Substitutions in a nanobody against a 2Fe-2S ferredoxin-type protein

Target, a bacterial 2Fe-2S ferredoxin-type domain-containing protein: MNTHATESATAGSTLVAAPTIRYYAPGGVLFEIEGRIGDSVMETGVKNGVPGIVAECGGACSCATCHVYVDEASLELVGAPDDLEDDMLEGTASERLPNSRLSCQLRIQADFNGFTVHVAPEQI

Starting nanobody (numbered sequentially, not by an antibody scheme): QVQLQESGGGLVQPGGSLRLSCAASGFTFSDSSMSWVRQAPGEGREWVSYITPEGSFKYYADSVKGRFTIARDNVKNTLYLLMDSLKSDDTAVYYCARVLVIRITGRGTESESVWGQGTQVTVSS

The two are predicted to dock like this:
Amino acid sequence: MNTHATESATAGSTLVAAPTIRYYAPGGVLFEIEGRIGDSVMETGVKNGVPGIVAECGGACSCATCHVYVDEASLELVGAPDDLEDDMLEGTASERLPNSRLSCQLRIQADFNGFTVHVAPEQI
Amino acid sequence: QVQLQESGGGLVQPGGSLRLSCAASGFTFSDSSMSWVRQAPGEGREWVSYITPEGSFKYYADSVKGRFTIARDNVKNTLYLLMDSLKSDDTAVYYCARVLVIRITGRGTESESVWGQGTQVTVSS
């Protein structure tokens, strides 16, 4: 996560339930996947077979093939893309929208339970 | 008991329009993502569109993008598909469905799917 967020009173460093990350894949299937705090949204999706996330660079943020649209309900949990990500988003195969992010730049945090993304229909 | 009942299909000429409806009961409609799926004769099922519970995100298969519009009315518990500029390739049985959910946890993989009975759309000159 590029935006620093102060940990809420509800999240700590102790044992907490794994946040569930929700992916609407191309083809209209919703994947609900237990994530791990610190993993990226891209990594979690790819490891569990969410279709449509190509991630050619493996999360190095040097390709635009992990493009997702962050659901309106989840937008407040993430900040704007940094300059590098912003430049990469201009090269995505699908239309860039205000809620576009590269999922490799979205790190799972304790408050991400229910964090929802829509996988962009084209990644290349 | 979960029920989805489609209506509004029929015979239409190419270039025509239809509005499909889907009445939902037996679950909290306003909390569910909903989809349309179609099946042409002798073909597999093809996903058409989905809409989020709030209706704030709508997504379409490339084959219908720009011609079809998905909508929902959470007061009436009804899902809609507005189909314009219909083509012979759109001939199919159209099903209303809750979005197929695949849940992956440390305990394994589960899936959930609920479908309606379908309504026939025929585009023929």

Nothing here was measured; every structure and outcome is a computed prediction.

1. The first design carried V101E in CDR3, where valine had rested against target L30 and E32. Here is what V101E did to this binder: it lowered predicted affinity. The variant could not be placed reliably on the target. A carboxylate beside target E32 would probably be repelled, and would make a poor neighbour for leucine. The starting nanobody remained the baseline.

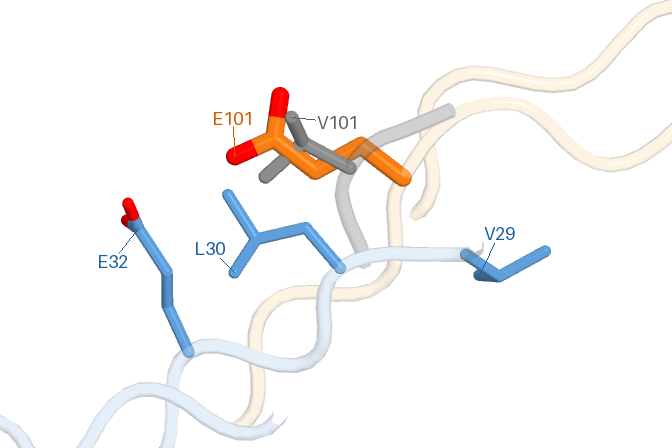
V101E beside target V29, L30 and E32, with the old side chain in gray, the new one in orange and target residues in blue. Only one of the repeated predictions is pictured each time, with dashes for its possible hydrogen bonds; the description keeps to bonds found in a majority of the models.

2. I102G removed a CDR3 side chain that had touched target V29 and F31, at a position whose backbone hydrogen-bonded to that of target L30 and E32. Judged against the baseline, I102G conferred diminished predicted binding. No dependable complex emerged. Glycine likely gave up hydrophobic contact and loosened a segment paired with the target's strand.

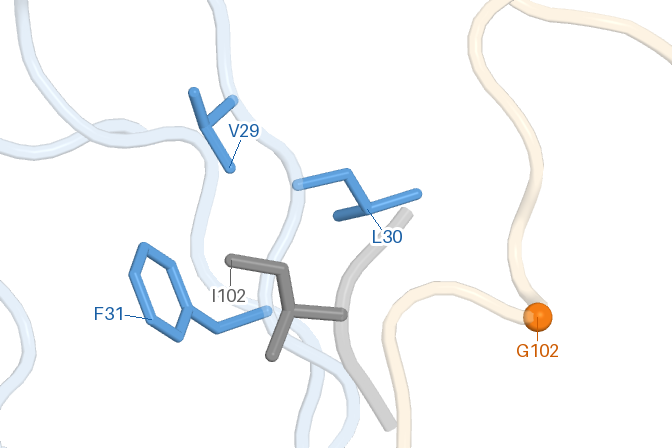
I102G laid onto the earlier design's pose, with target V29, L30 and F31.

3. Y50L replaced a CDR2 tyrosine that had contacted target Y24, G28 and H118 and hydrogen-bonded to the histidine. It would seem that Y50L left predicted affinity higher. Leucine kept the contacts with Y24 and G28, while binder Y59 took over the hydrogen bond to H118. The smaller side chain may have made room for a better-placed partner. Y50L entered the baseline.

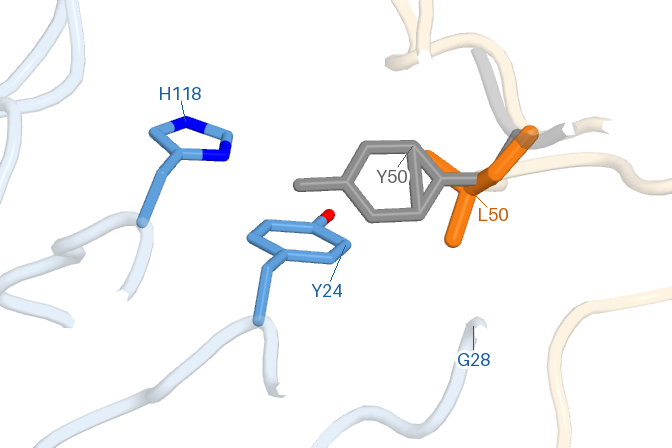
Y50L with target Y24, G28 and H118.

4. T105F put an aromatic ring in CDR3 where threonine had lain against target E34. The T105F variant showed reduced predicted binding. Phenylalanine only grazed target T20 and E34, suggesting that this polar patch offered the ring little surface to bury itself against.

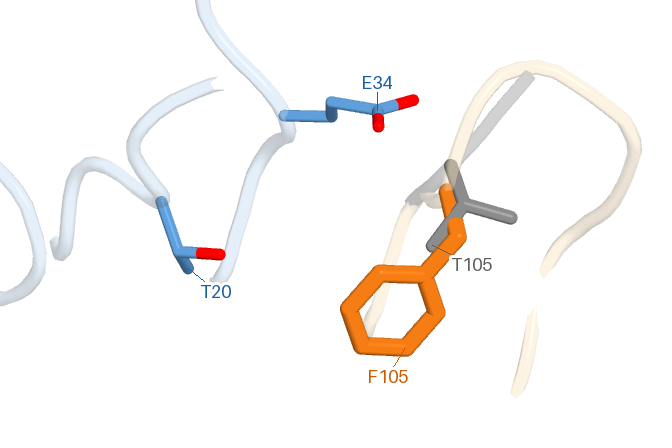
T105F with target T20 and E34.

5. F57S exchanged the CDR2 ring lying against target Y69, D71 and H118 for a small polar group. Here is what F57S did: it sharply lowered modelled affinity. The binding arrangement became uncertain, plausibly because serine could not replace the ring's broad contact with the target's tyrosine and histidine.

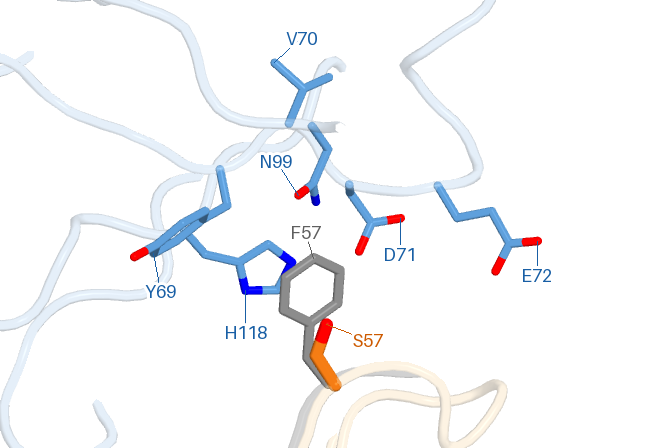
F57S laid onto the earlier design's pose, with target Y69, V70, D71, E72, N99 and H118.

6. V99Y enlarged a CDR3 residue that had touched target L30. Relative to the baseline, V99Y conferred greatly diminished predicted binding. Its contacts could not be assigned with confidence, but tyrosine may have been too bulky for the space valine occupied.

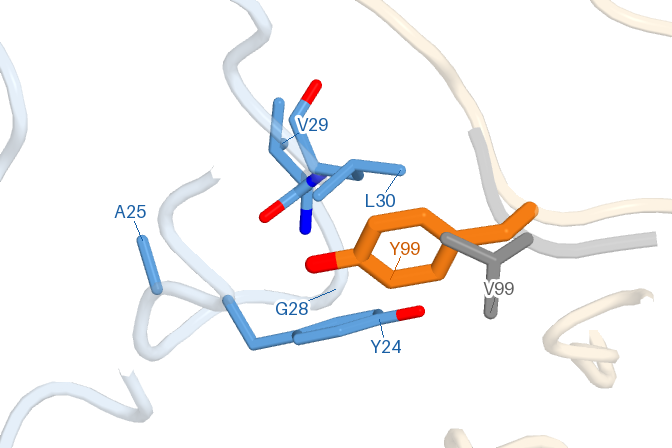
V99Y with target Y24, A25, G28, V29 and L30.

7. I104N altered a CDR3 residue that had nestled against target I33 and N48 and made backbone-to-backbone hydrogen bonds with target E32 and E34. I104N appeared to leave computed affinity lower. Asparagine kept the E32 bond and I33 contact but lost the E34 bond and N48 contact, and binder T105 no longer touched E34. Isoleucine had probably helped hold this end of the strand pairing in place.

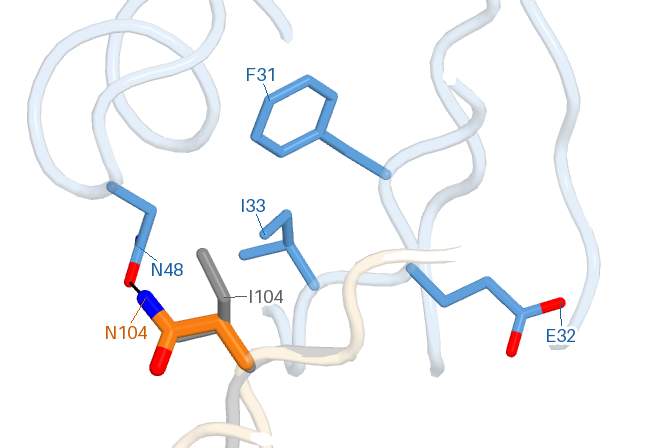
I104N with target F31, E32, I33 and N48.

8. V99N put an amide in place of the CDR3 valine next to target L30. The V99N variant showed greatly reduced predicted binding, and its position on the target was unresolved. Asparagine is much nearer valine's size than tyrosine is, so bulk alone seemed unlikely to explain both results. Together they suggested a need for a compact, nonpolar side chain.

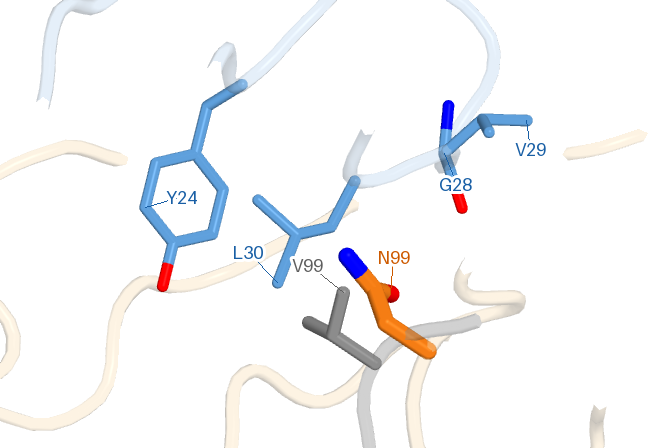
V99N with target Y24, G28, V29 and L30.

9. V101T swapped a methyl for a hydroxyl on the CDR3 residue touching target L30 and E32. Here is what V101T did: it raised predicted affinity. Threonine touched the same two residues, so the contacts did not explain the gain. It may have suited the partly polar site by keeping valine's branched shape without bringing glutamate's charge. The baseline became Y50L+V101T.

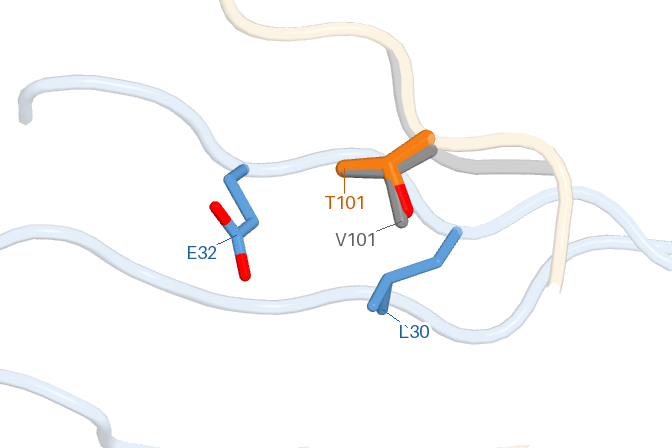
V101T with target L30 and E32.

10. L50Y restored the original CDR2 tyrosine where leucine had contacted target Y24 and G28. Judged against the baseline, L50Y conferred much weaker predicted binding. Tyrosine regained its hydrogen bond to target H118 as binder Y59 lost its own, and binder V99 picked up a contact with target V29. As in design 3, the interface seemed better served with leucine here and Y59 as the histidine's partner.

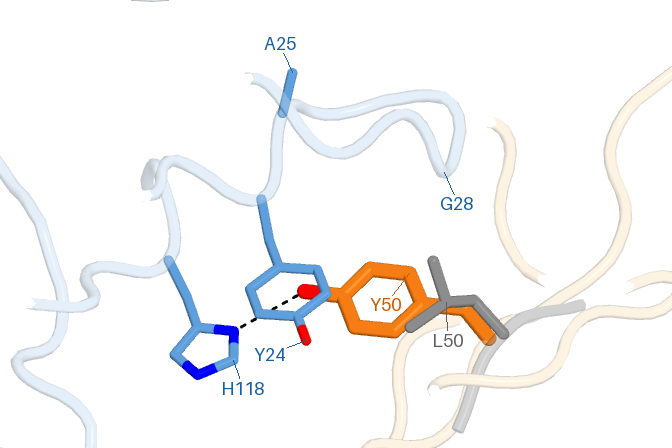
L50Y with target Y24, A25, G28 and H118.

11. F57L put an aliphatic side chain in place of the CDR2 ring, which in this baseline touched target Y69 and H118. It would seem that F57L left predicted affinity far lower. No trustworthy bound structure was obtained. Taken with F57S, this implied that hydrophobicity alone was insufficient and that a broad aromatic face mattered.

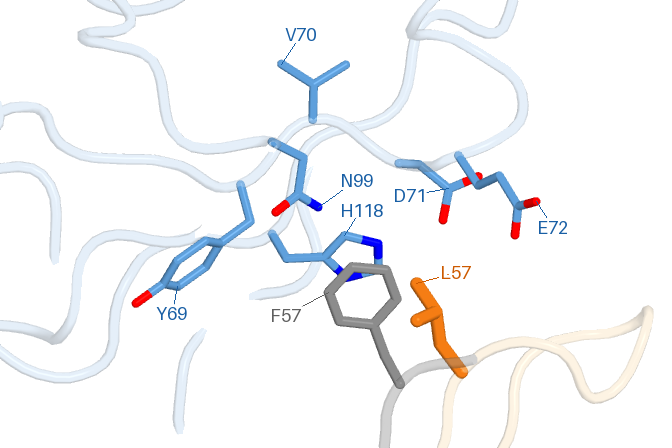
F57L with target Y69, V70, D71, E72, N99 and H118.

12. I102S introduced a hydroxyl at the CDR3 position whose side chain had met target V29 and F31 and whose backbone had paired with target L30 and E32. The I102S variant showed severely reduced predicted binding, with no reliable placement. Serine is less flexible than glycine, so the loss of hydrophobic bulk was the likelier cause common to both substitutions.

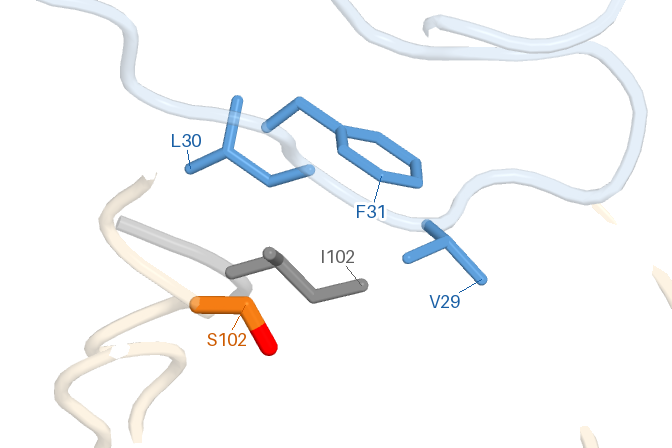
I102S with target V29, L30 and F31.

13. I104W placed an indole in CDR3 where isoleucine had touched target I33 and N48, alongside backbone bonds to target E32 and E34. Here is what I104W did: it lowered expected affinity steeply. The modelled complex was too uncertain to interpret. With asparagine also disfavoured, the site appeared to want a moderately sized hydrophobic group, and tryptophan may have crowded the paired strands.

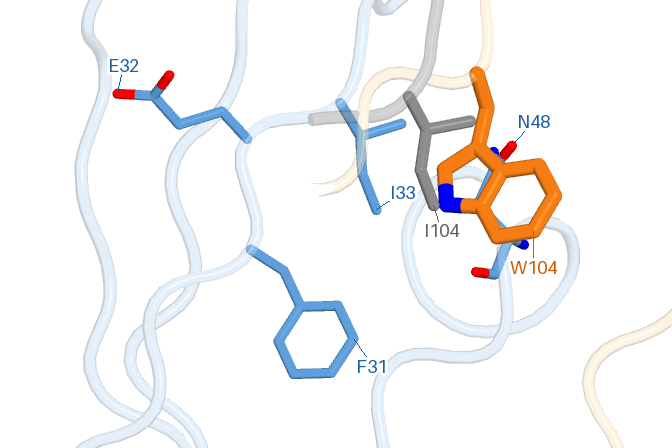
I104W with target F31, E32, I33 and N48.

14. S56Y replaced a CDR2 serine that had hydrogen-bonded to target E72. Compared with the baseline, S56Y conferred greatly diminished predicted binding. Tyrosine lost the bond and only brushed E72, although binder V99 gained a contact with target V29. The longer side chain probably could not present its hydroxyl where serine had.

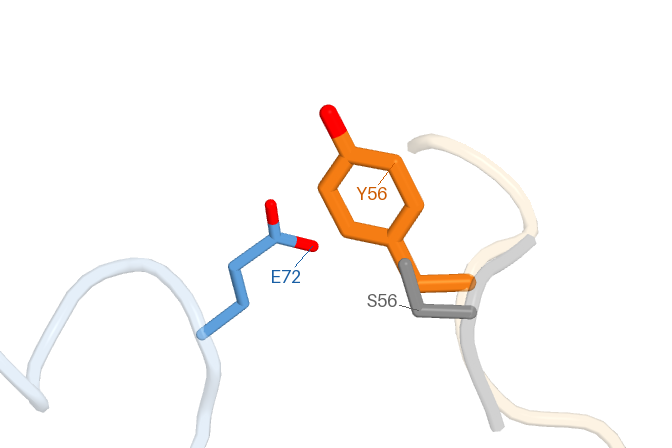
S56Y with target E72.

15. F57W enlarged the CDR2 ring that had rested on target Y69 and H118. F57W appeared to leave predicted affinity higher. Tryptophan kept both contacts, reached target E72 and hydrogen-bonded to target D71, E72 and H118. Binder S33 lost its packing against target Y24 but kept its hydrogen bond. Unlike serine or leucine, tryptophan preserved an aromatic face, and its extra reach and polar contacts likely helped. F57W joined the baseline.

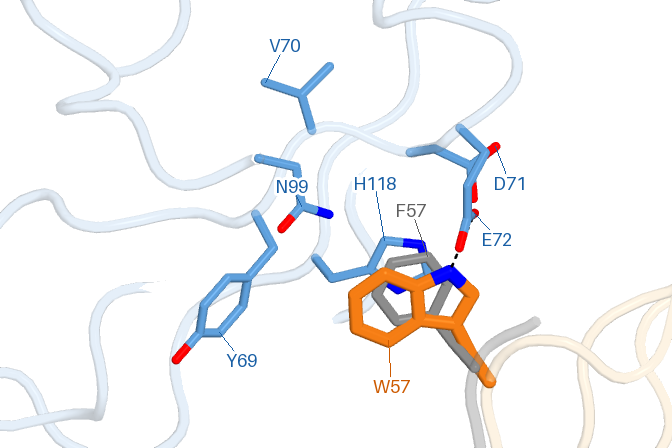
F57W with target Y69, V70, D71, E72, N99 and H118.

16. Y59K put a flexible, charged side chain in place of the CDR2 tyrosine hydrogen-bonded to target H118. The Y59K variant showed far weaker predicted binding, and no convincing bound arrangement was found. Lysine presumably could not reproduce a bond made by a hydroxyl held on a rigid ring. The baseline stood.

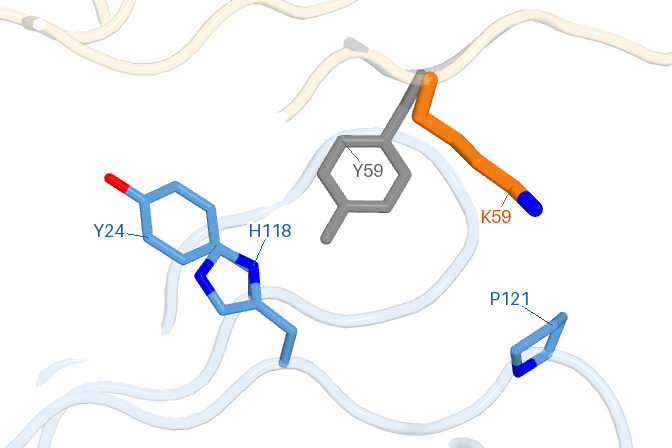
Y59K laid onto the earlier design's pose, with target Y24, H118 and P121.

The best design overall was Y50L+F57W+V101T. Its interface was modelled with confidence, and its predicted binding was far better than that of the starting nanobody.

Final sequence: QVQLQESGGGLVQPGGSLRLSCAASGFTFSDSSMSWVRQAPGEGREWVSLITPEGSWKYYADSVKGRFTIARDNVKNTLYLLMDSLKSDDTAVYYCARVLTIRITGRGTESESVWGQGTQVTVSS

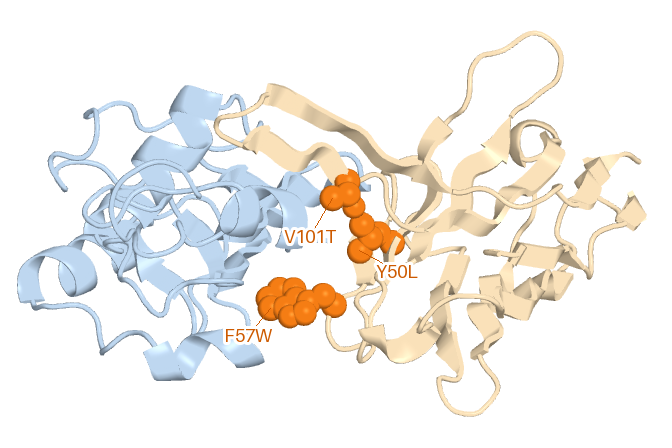
The whole final complex, with the target in pale blue, the binder in pale orange and the side chains of Y50L+F57W+V101T as orange spheres.

For this target, the predictions favoured a CDR3 whose backbone paired with the target strand from L30 to E34, supported by a salt bridge from binder R103 to target E32. Branched hydrophobic side chains suited binder positions 99, 102 and 104, and neutral threonine suited 101 and 105. In CDR2, they favoured a large aromatic residue at 57, preferably tryptophan, against target Y69 and H118. They also preferred leucine at 50, serine at 56 and tyrosine at 59, the last hydrogen-bonded to target H118.

The predictions argued against negative charge at binder position 101, glycine or serine at 102, and asparagine at 99 or 104. They also disfavoured losing the rings at 57 and 59, and placing the tested aromatic residues at 50, 56, 99, 104 or 105.